# Mutating an antibody Fv against a Clostridium DUF5348 protein

The target is a DUF5348 domain-containing protein from Clostridium: MILGYNDDLKRYGVLDFDLWVKGKEGLNCGQSLEVFINGEWVKDRIERKNDGTWYLVNNNQICGTGDYRDSIEGLKVRFN

The starting Fv has a heavy chain (HC) and a light chain (LC), each numbered sequentially: VH: EVKLVESGGGLVQPGGSLRLACATSGFTFSEYLMSWVRQPPGKALEWLGFIRSKKYGDTTEYSASVKGRFTISRDNSQSSLYLQMNTLRAEDSATYYCARQNYDVAYAMDYWGQGTLVTVSA VL: DIVMTQSPSSLAVSAGEKVTMNCKSSQSRLHPGIISRLLAWYQQKPGQSPKLLIYWTSTRASGVPDRFTGSGSGTDFALTISSVQAEDLAVYYCKQSWPPQTFGGGTKLEIK

Modelled complex:
Amino acid sequence: MILGYNDDLKRYGVLDFDLWVKGKEGLNCGQSLEVFINGEWVKDRIERKNDGTWYLVNNNQICGTGDYRDSIEGLKVRFN
Amino acid sequence: EVKLVESGGGLVQPGGSLRLACATSGFTFSEYLMSWVRQPPGKALEWLGFIRSKKYGDTTEYSASVKGRFTISRDNSQSSLYLQMNTLRAEDSATYYCARQNYDVAYAMDYWGQGTLVTVSA
Amino acid sequence: DIVMTQSPSSLAVSAGEKVTMNCKSSQSRLHPGIISRLLAWYQQKPGQSPKLLIYWTSTRASGVPDRFTGSGSGTDFALTISSVQAEDLAVYYCKQSWPPQTFGGGTKLEIK
Repeated sequence: MILGYNDDLKRYGVLDFDLWVKGKEGLNCGQSLEVFINGEWVKDRIERKNDGTWYLVNNNQICGTGDYRDSIEGLKVRFN
Repeated sequence: EVKLVESGGGLVQPGGSLRLACATSGFTFSEYLMSWVRQPPGKALEWLGFIRSKKYGDTTEYSASVKGRFTISRDNSQSSLYLQMNTLRAEDSATYYCARQNYDVAYAMDYWGQGTLVTVSA
Repeated sequence: DIVMTQSPSSLAVSAGEKVTMNCKSSQSRLHPGIISRLLAWYQQKPGQSPKLLIYWTSTRASGVPDRFTGSGSGTDFALTISSVQAEDLAVYYCKQSWPPQTFGGGTKLEIK
């Protein structure tokens, strides 16, 4: 499963392939999750700033693949 | 070992119909997204559509080139994938492959069948 | 639909040479991290079915030799073969998996 920004909801959600699967409402601010970073699953939490920007509390600067170093969209995630 | 084997290809006249099958073994078929891909002789690969796993209700998606003419189905009890091709045209002549799309490899097509040849000619 | 454009369409090199082939996706509205996660490379040797080489832009599939390296970001992706061998004679396809899924036109690699 991966993080995706749902433009219709203006919230982050979770994609399994092309389907939104972690609730039709997207992710709540403060949602705990695990993120796959550098070959390891690490615990984190997704949050939203007052300006509407979403970030990971512990790994905010981890990019997706390539030039998206400040973006969390496309990160592999799971929920326990 | 994972195996996919296509069958049902052959010679068919324009406007005709053909049903392809893909028999699978070596994995829990119902848990996997399955695709059909074709390749006209000497040309590039073309994705035709897929059918989602049982978890997602066996729902389908199609390329614009075949939507409305081709139907993908699966029989999870027989571990088999099908392609019903209607209103066939000369441009549908190709080798047809089935492929498994695997969550563990980012939904890449990690196993392919050997292909079955479909020839549409008058 | 996302169009995948590969270049060059063909090339010929001597064994032991390094080659790089390119794949570019269309669409300015791509989910930035999504396409990279769903970008794969396939090898098709003459008379054979395609074989998965690289998924997730840069992760080698099981059993794929270290000489194959995938790279890229955004809309620009590359496959590099660091020291080409005779058995690498094939057509190479990039593919994005967001439906409708699309392949590139292929790059034919020949060994002199």

All structures and binding outcomes here are computed predictions, not measurements.

## HC Tyr107Phe, LC His31Arg and LC Ser97Tyr

HC Tyr107 hydrogen-bonds to target Asp16 and, like LC Ser97, touches target Phe17. LC His31 rests against target Glu73. The mutant ranks far higher and becomes the parent sequence.

LC Arg31 forms a salt bridge with target Glu73 and reaches target Trp20 and the Tyr5 backbone. LC Tyr97 lies against target Phe17 and hydrogen-bonds to its backbone, while HC Phe107 gives up the Asp16 bond and contacts target Ile2 and Phe17. LC Gly33 also gains a backbone hydrogen bond to target Glu73. Charge pairing and aromatic packing probably help, but no single mutation can be credited.

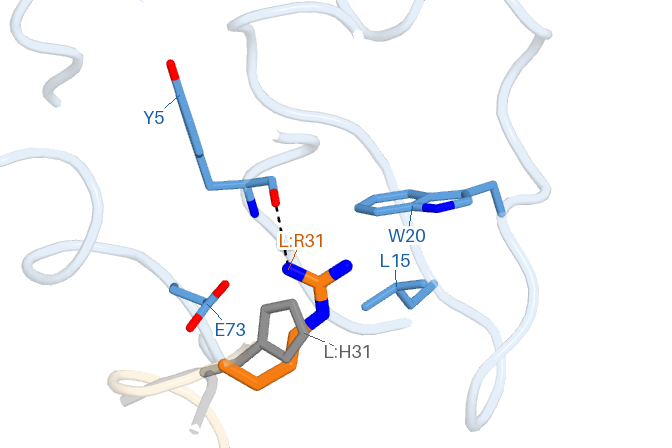
LC His31Arg, with the old side chain gray, the new one orange, and target Tyr5, Leu15, Trp20 and Glu73 blue. In every panel, a dashed line is a polar contact in that particular model; the text counts only contacts that most of the models share.

## HC Arg52Met, HC Tyr103Phe and LC Gly33Ser

HC Arg52 forms a salt bridge with target Asp18, HC Tyr103 hydrogen-bonds to the target Met1 backbone, and LC Gly33 bonds to target Glu73. The combination is predicted to be strongly deleterious.

No reliable binding pose emerges. Removing a charge, a hydroxyl and glycine's flexibility could each contribute.

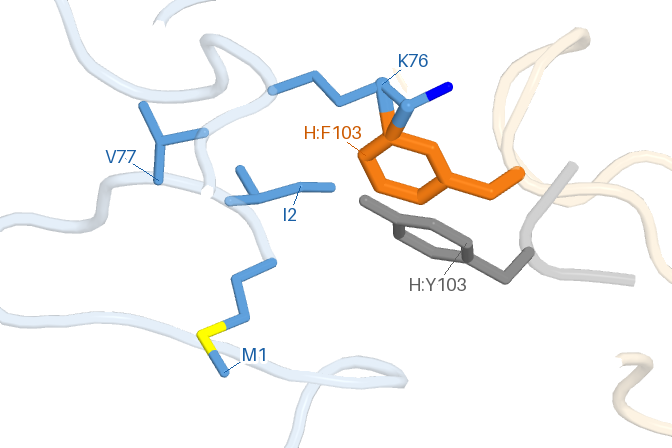
HC Tyr103Phe beside target Met1, Ile2, Lys76 and Val77.

## LC Gly33Ala

Here the only change is at LC Gly33, whose backbone bonds to target Glu73. The mutant ranks far lower than the parent sequence.

That bond disappears, the pose shifts, and LC Arg31 loses its salt bridge and its contacts with target Tyr5 and Trp20. Glycine permits backbone angles that other residues resist, and this CDR-L1 loop may need them.

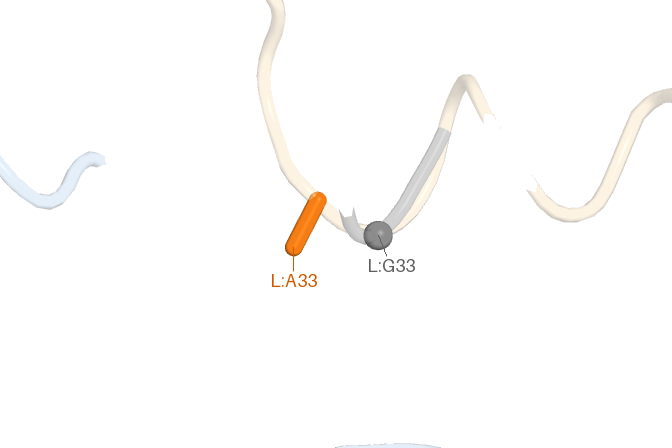
LC Gly33Ala, with the parent superimposed on the mutant's pose.

## LC Pro32Ile

LC Pro32 sits against target Asp70. Isoleucine is predicted to be neutral and is not carried forward.

It only grazes target Asp70 and Glu73, suggesting that neither proline's ring nor its contact is essential.

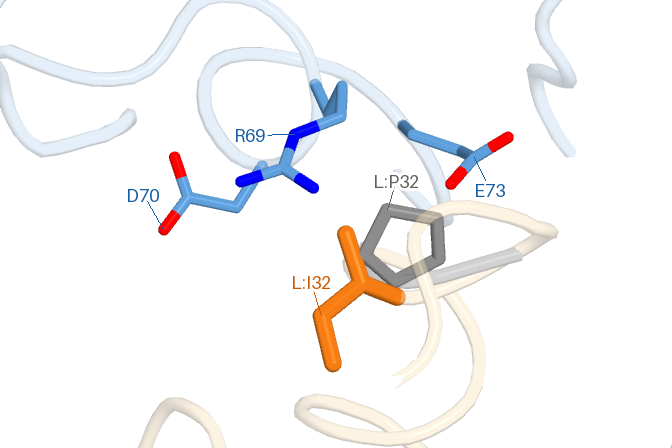
LC Pro32Ile near target Arg69, Asp70 and Glu73.

## HC Arg52Phe, LC Arg31Thr and LC Leu38Ser

HC Arg52 and LC Arg31 pair with target Asp18 and Glu73, respectively, and LC Leu38 touches target Gly74. Replacing all three gives a mutant that ranks far lower.

The modelled complex is too uncertain to assign contacts. Removing two positive partners of acidic target residues is a plausible cause.

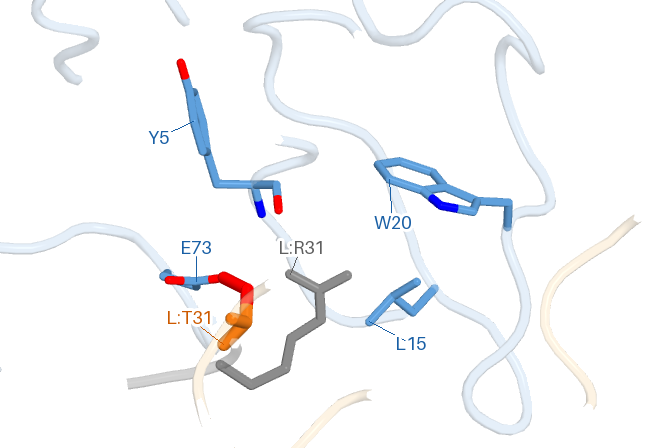
LC Arg31Thr with target Tyr5, Leu15, Trp20 and Glu73.

## LC Leu38Phe

LC Leu38 meets the target at Gly74. Phenylalanine is predicted to be beneficial and joins the parent sequence.

The ring keeps that contact and adds target Ile2. A larger hydrophobic side chain probably fills the space between these two residues more completely.

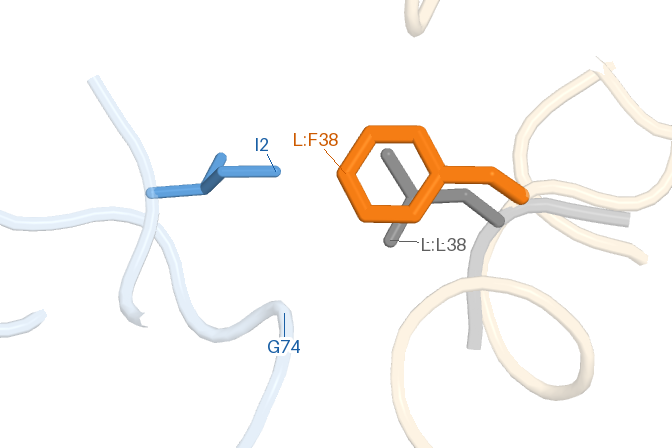
LC Leu38Phe beside target Ile2 and Gly74.

## HC Arg52Tyr, HC Gln101Val and LC Arg29Asp

HC Arg52 engages target Asp18 and Leu19, and HC Gln101 touches target Phe17. LC Arg29 makes a backbone hydrogen bond to target Arg69, despite their like charges. This mutant ranks far lower than the updated parent sequence.

It cannot be placed on the target with confidence. Any benefit from reversing the charge near Arg69 may be masked by the loss of HC Arg52.

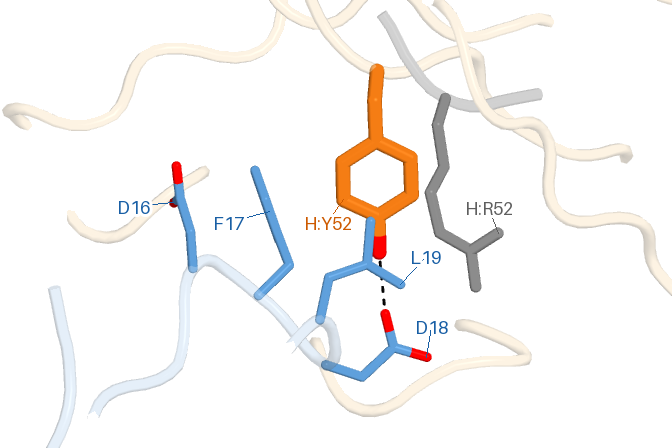
HC Arg52Tyr with target Asp16, Phe17, Asp18 and Leu19.

## HC Ala106Gly

HC Ala106 lies in CDR-H3 without a persistent target contact. The mutant ranks about level with the parent sequence, which is retained.

Glycine makes no lasting contact either, so the methyl group appears to matter little.

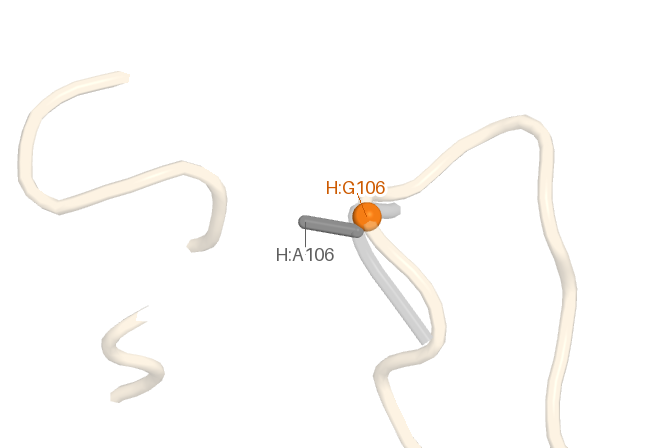
A close-up of HC Ala106Gly.

## HC Tyr56Lys, HC Gln101Leu and LC Gln101Lys

HC Tyr56 hydrogen-bonds to target Asp16 and leans on target Leu19. HC Gln101 contacts target Phe17, which LC Gln101 only brushes. Together, the mutations are predicted to be strongly deleterious.

HC Lys56 gains a salt bridge to Asp16 but leaves Leu19, HC Leu101 still touches Phe17, and LC Lys101 finds no stable partner. The pose shifts, and LC Arg31 loses contacts with target Tyr5, Trp20 and Glu73. These losses apparently outweigh the new charge pair.

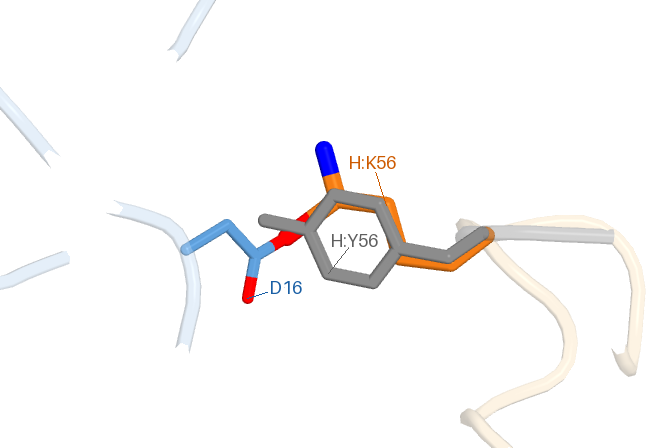
HC Tyr56Lys near target Asp16, with the parent superimposed on the mutant's pose.

## HC Tyr56Arg, HC Tyr103Ala and LC Ile34Leu

HC Tyr56 and HC Tyr103 hydrogen-bond to target Asp16 and Met1, respectively. LC Ile34 nestles against target Ile2 and Glu73, with a backbone bond to the latter. The resulting mutant ranks far lower.

HC Arg56 forms a salt bridge with Asp16, but HC Ala103 loses Met1 and LC Leu34 keeps only its packing against Glu73. Again, added charge seems unable to make up for lost fit.

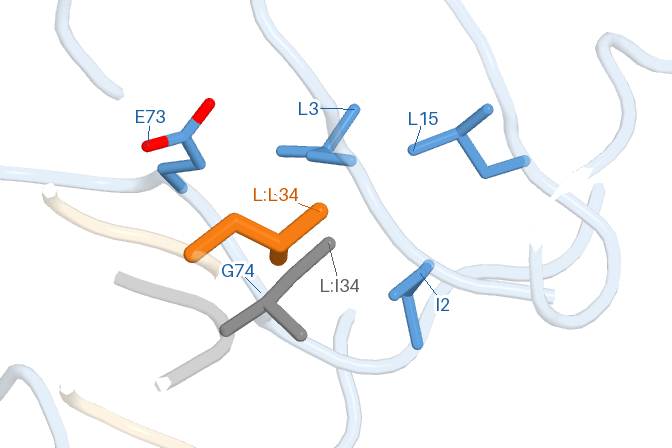
LC Ile34Leu among target Ile2, Leu3, Leu15, Glu73 and Gly74.

## HC Arg52Trp

HC Arg52, in CDR-H2, pairs with target Asp18 and lies along target Leu19. On its own, this mutation is predicted to be strongly deleterious.

As in every other mutant lacking this arginine, no dependable pose results. All the replacements are uncharged, which points to the Asp18 salt bridge as a likely anchor, although arginine's shape may also matter.

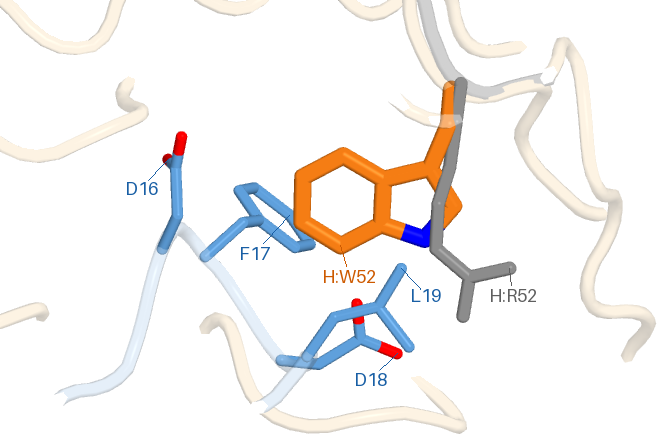
HC Arg52Trp with target Asp16 through Leu19, the mutant superimposed on the parent's pose.

## LC Tyr97Asp

LC Tyr97, in CDR-L3, both packs against target Phe17 and hydrogen-bonds to its backbone. With aspartate, the design ranks far lower.

LC Asp97 still touches Phe17 but makes no hydrogen bond, and HC Gln101 loses its own Phe17 contact. A short carboxylate probably suits this site poorly, since it faces a hydrophobic ring flanked by two target aspartates.

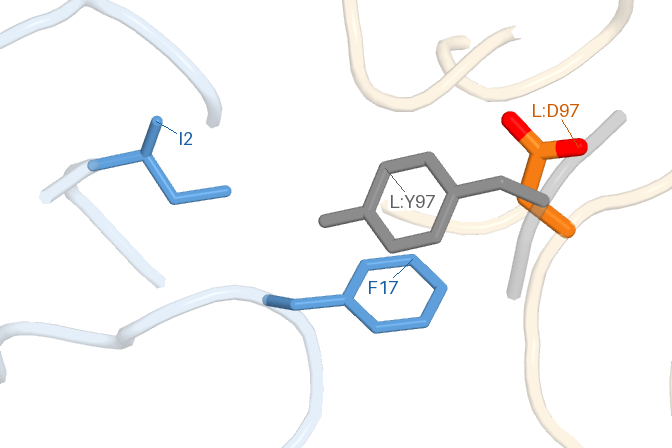
LC Tyr97Asp beside target Ile2 and Phe17.

## LC Ile34Tyr

LC Ile34 contacts target Ile2 and Glu73. The prediction for tyrosine is strongly deleterious.

LC Tyr34 merely skims Glu73, without the backbone bond or the Ile2 contact, and LC Tyr97 loses its hydrogen bond to target Phe17. The ring may be too bulky for a site that fits branched isoleucine.

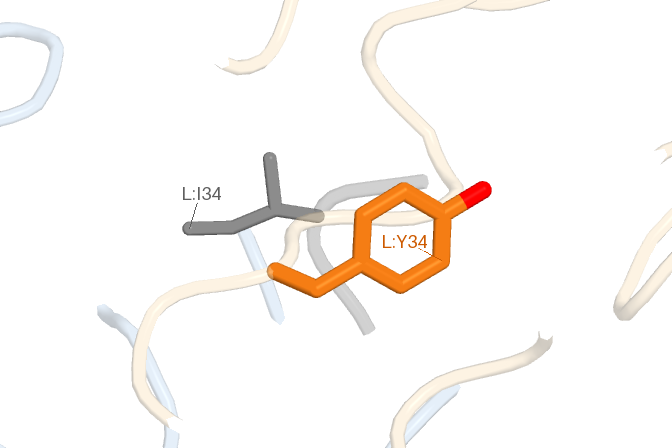
LC Ile34Tyr, with the parent overlaid on the mutant's pose.

## HC Tyr103Val

HC Tyr103 rests on target Met1 and hydrogen-bonds to its backbone. The valine mutant ranks far lower.

Valine makes only glancing contact with target Met1 and Lys76. It probably lacks both the reach and the hydroxyl needed to hold this end of the target chain.

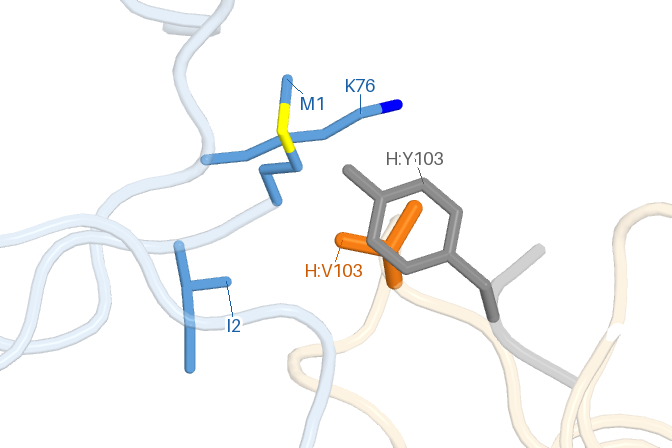
HC Tyr103Val near target Met1, Ile2 and Lys76.

## HC Phe50Met, LC Arg29Phe and LC Tyr97Phe

HC Phe50 and LC Tyr97 both contact target Phe17, while LC Arg29 bonds to target Arg69. This set is predicted to be strongly deleterious.

HC Met50 and LC Phe97 still touch Phe17, but the hydrogen bond to its backbone is gone. LC Phe29 loses Arg69 and only brushes target Asp7. The result fits a role for the tyrosine hydroxyl without isolating it.

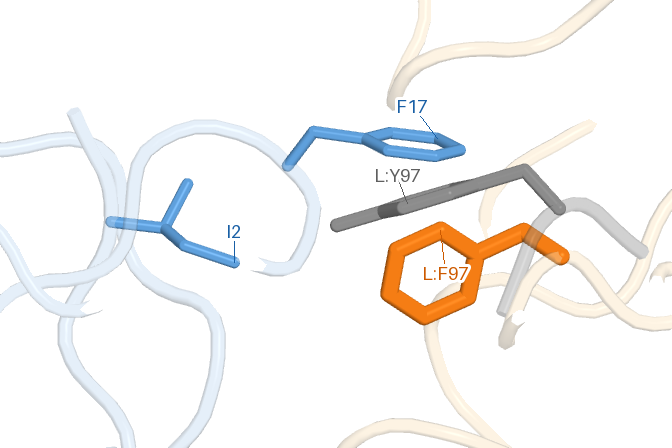
LC Tyr97Phe with target Ile2 and Phe17.

## HC Tyr103Ile

HC Tyr103, the partner of target Met1, now becomes isoleucine. The mutant ranks lower than the parent sequence.

Like valine, isoleucine scarcely reaches target Met1 and Lys76 and loses the hydrogen bond, so hydrophobicity alone seems insufficient. The contacts do not explain why its penalty is smaller.

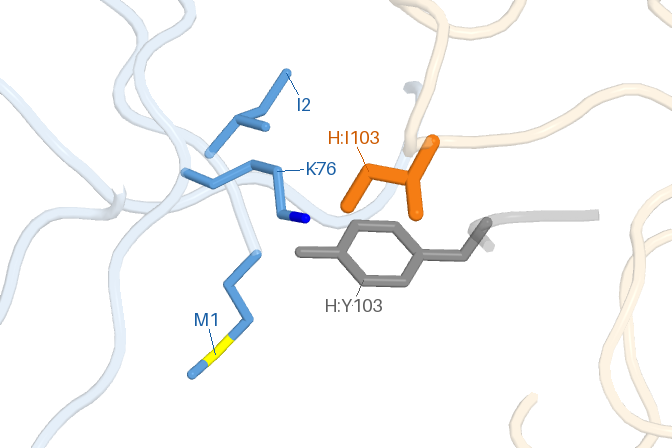
HC Tyr103Ile near target Met1, Ile2 and Lys76.

## HC Phe107Gly

HC Phe107 sets its ring against target Phe17. Removing the side chain is predicted to be strongly deleterious.

Glycine hardly touches Phe17, and the pose shifts. HC Tyr103 picks up target Asp16 and Phe17, while HC Phe50 loses Phe17 and LC Arg31 loses target Tyr5 and Trp20. The ring probably helps seat both chains on the target.

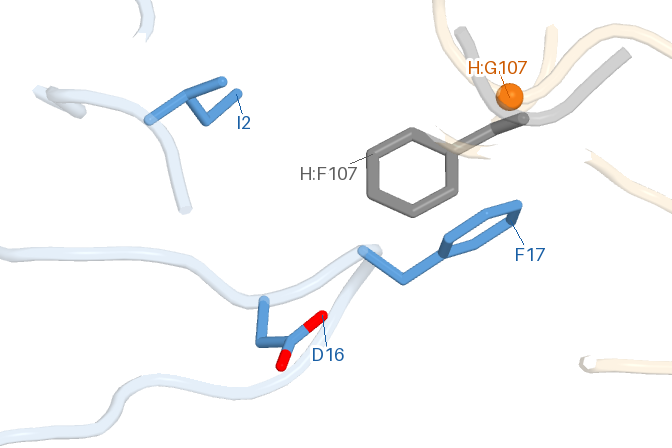
HC Phe107Gly with target Ile2, Asp16 and Phe17.

## LC Gly33Asn

LC Gly33 contributes a backbone hydrogen bond to target Glu73. With asparagine in its place, the mutant ranks lower.

LC Asn33 packs against Glu73 but lacks that bond, again suggesting a loop shape that favors glycine. The new packing may explain why asparagine costs less than alanine despite being larger.

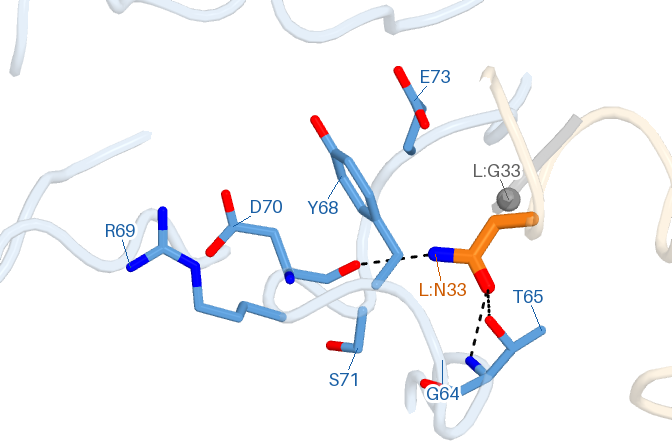
LC Gly33Asn with nearby target residues, including Tyr68, Arg69, Asp70 and Glu73.

## The final design

The best design carries HC Tyr107Phe, LC His31Arg, LC Leu38Phe and LC Ser97Tyr. It ranks far higher than the starting Fv, and its interface is predicted with moderate confidence.

Final sequence: VH: EVKLVESGGGLVQPGGSLRLACATSGFTFSEYLMSWVRQPPGKALEWLGFIRSKKYGDTTEYSASVKGRFTISRDNSQSSLYLQMNTLRAEDSATYYCARQNYDVAFAMDYWGQGTLVTVSA VL: DIVMTQSPSSLAVSAGEKVTMNCKSSQSRLRPGIISRFLAWYQQKPGQSPKLLIYWTSTRASGVPDRFTGSGSGTDFALTISSVQAEDLAVYYCKQYWPPQTFGGGTKLEIK

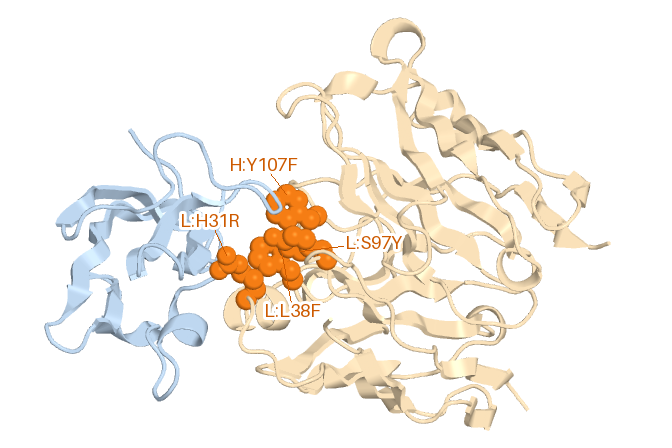
The final complex, with the target pale blue, the binder pale orange and the mutated side chains as orange spheres.

## What this target wants from a binder

The predictions favor a largely aromatic enclosure for target Phe17, built from HC Leu33, Phe50, Gln101 and Phe107 together with LC Tyr97. They also favor arginines at HC 52 and LC 31, opposite target Asp18 and Glu73, although only HC 52 is tested alone.

Tyrosine is preferred where it can both pack and hydrogen-bond: LC 97 at target Phe17, HC 103 at target Met1 and, less certainly, HC 56 at target Asp16. Along target Ile2, Glu73 and Gly74, the preferred residues are glycine at LC 33, isoleucine at LC 34 and phenylalanine at LC 38. LC 32 and HC 106 each tolerate the one substitution tried.

The predictions disfavor uncharged replacements at HC 52, aliphatic residues at HC 103, glycine at HC 107, a side chain at LC 33, a bulky ring at LC 34 and an acid at LC 97. New salt bridges to target Asp16 bring no predicted net gain in mutants that also lose established packing and hydrogen bonds.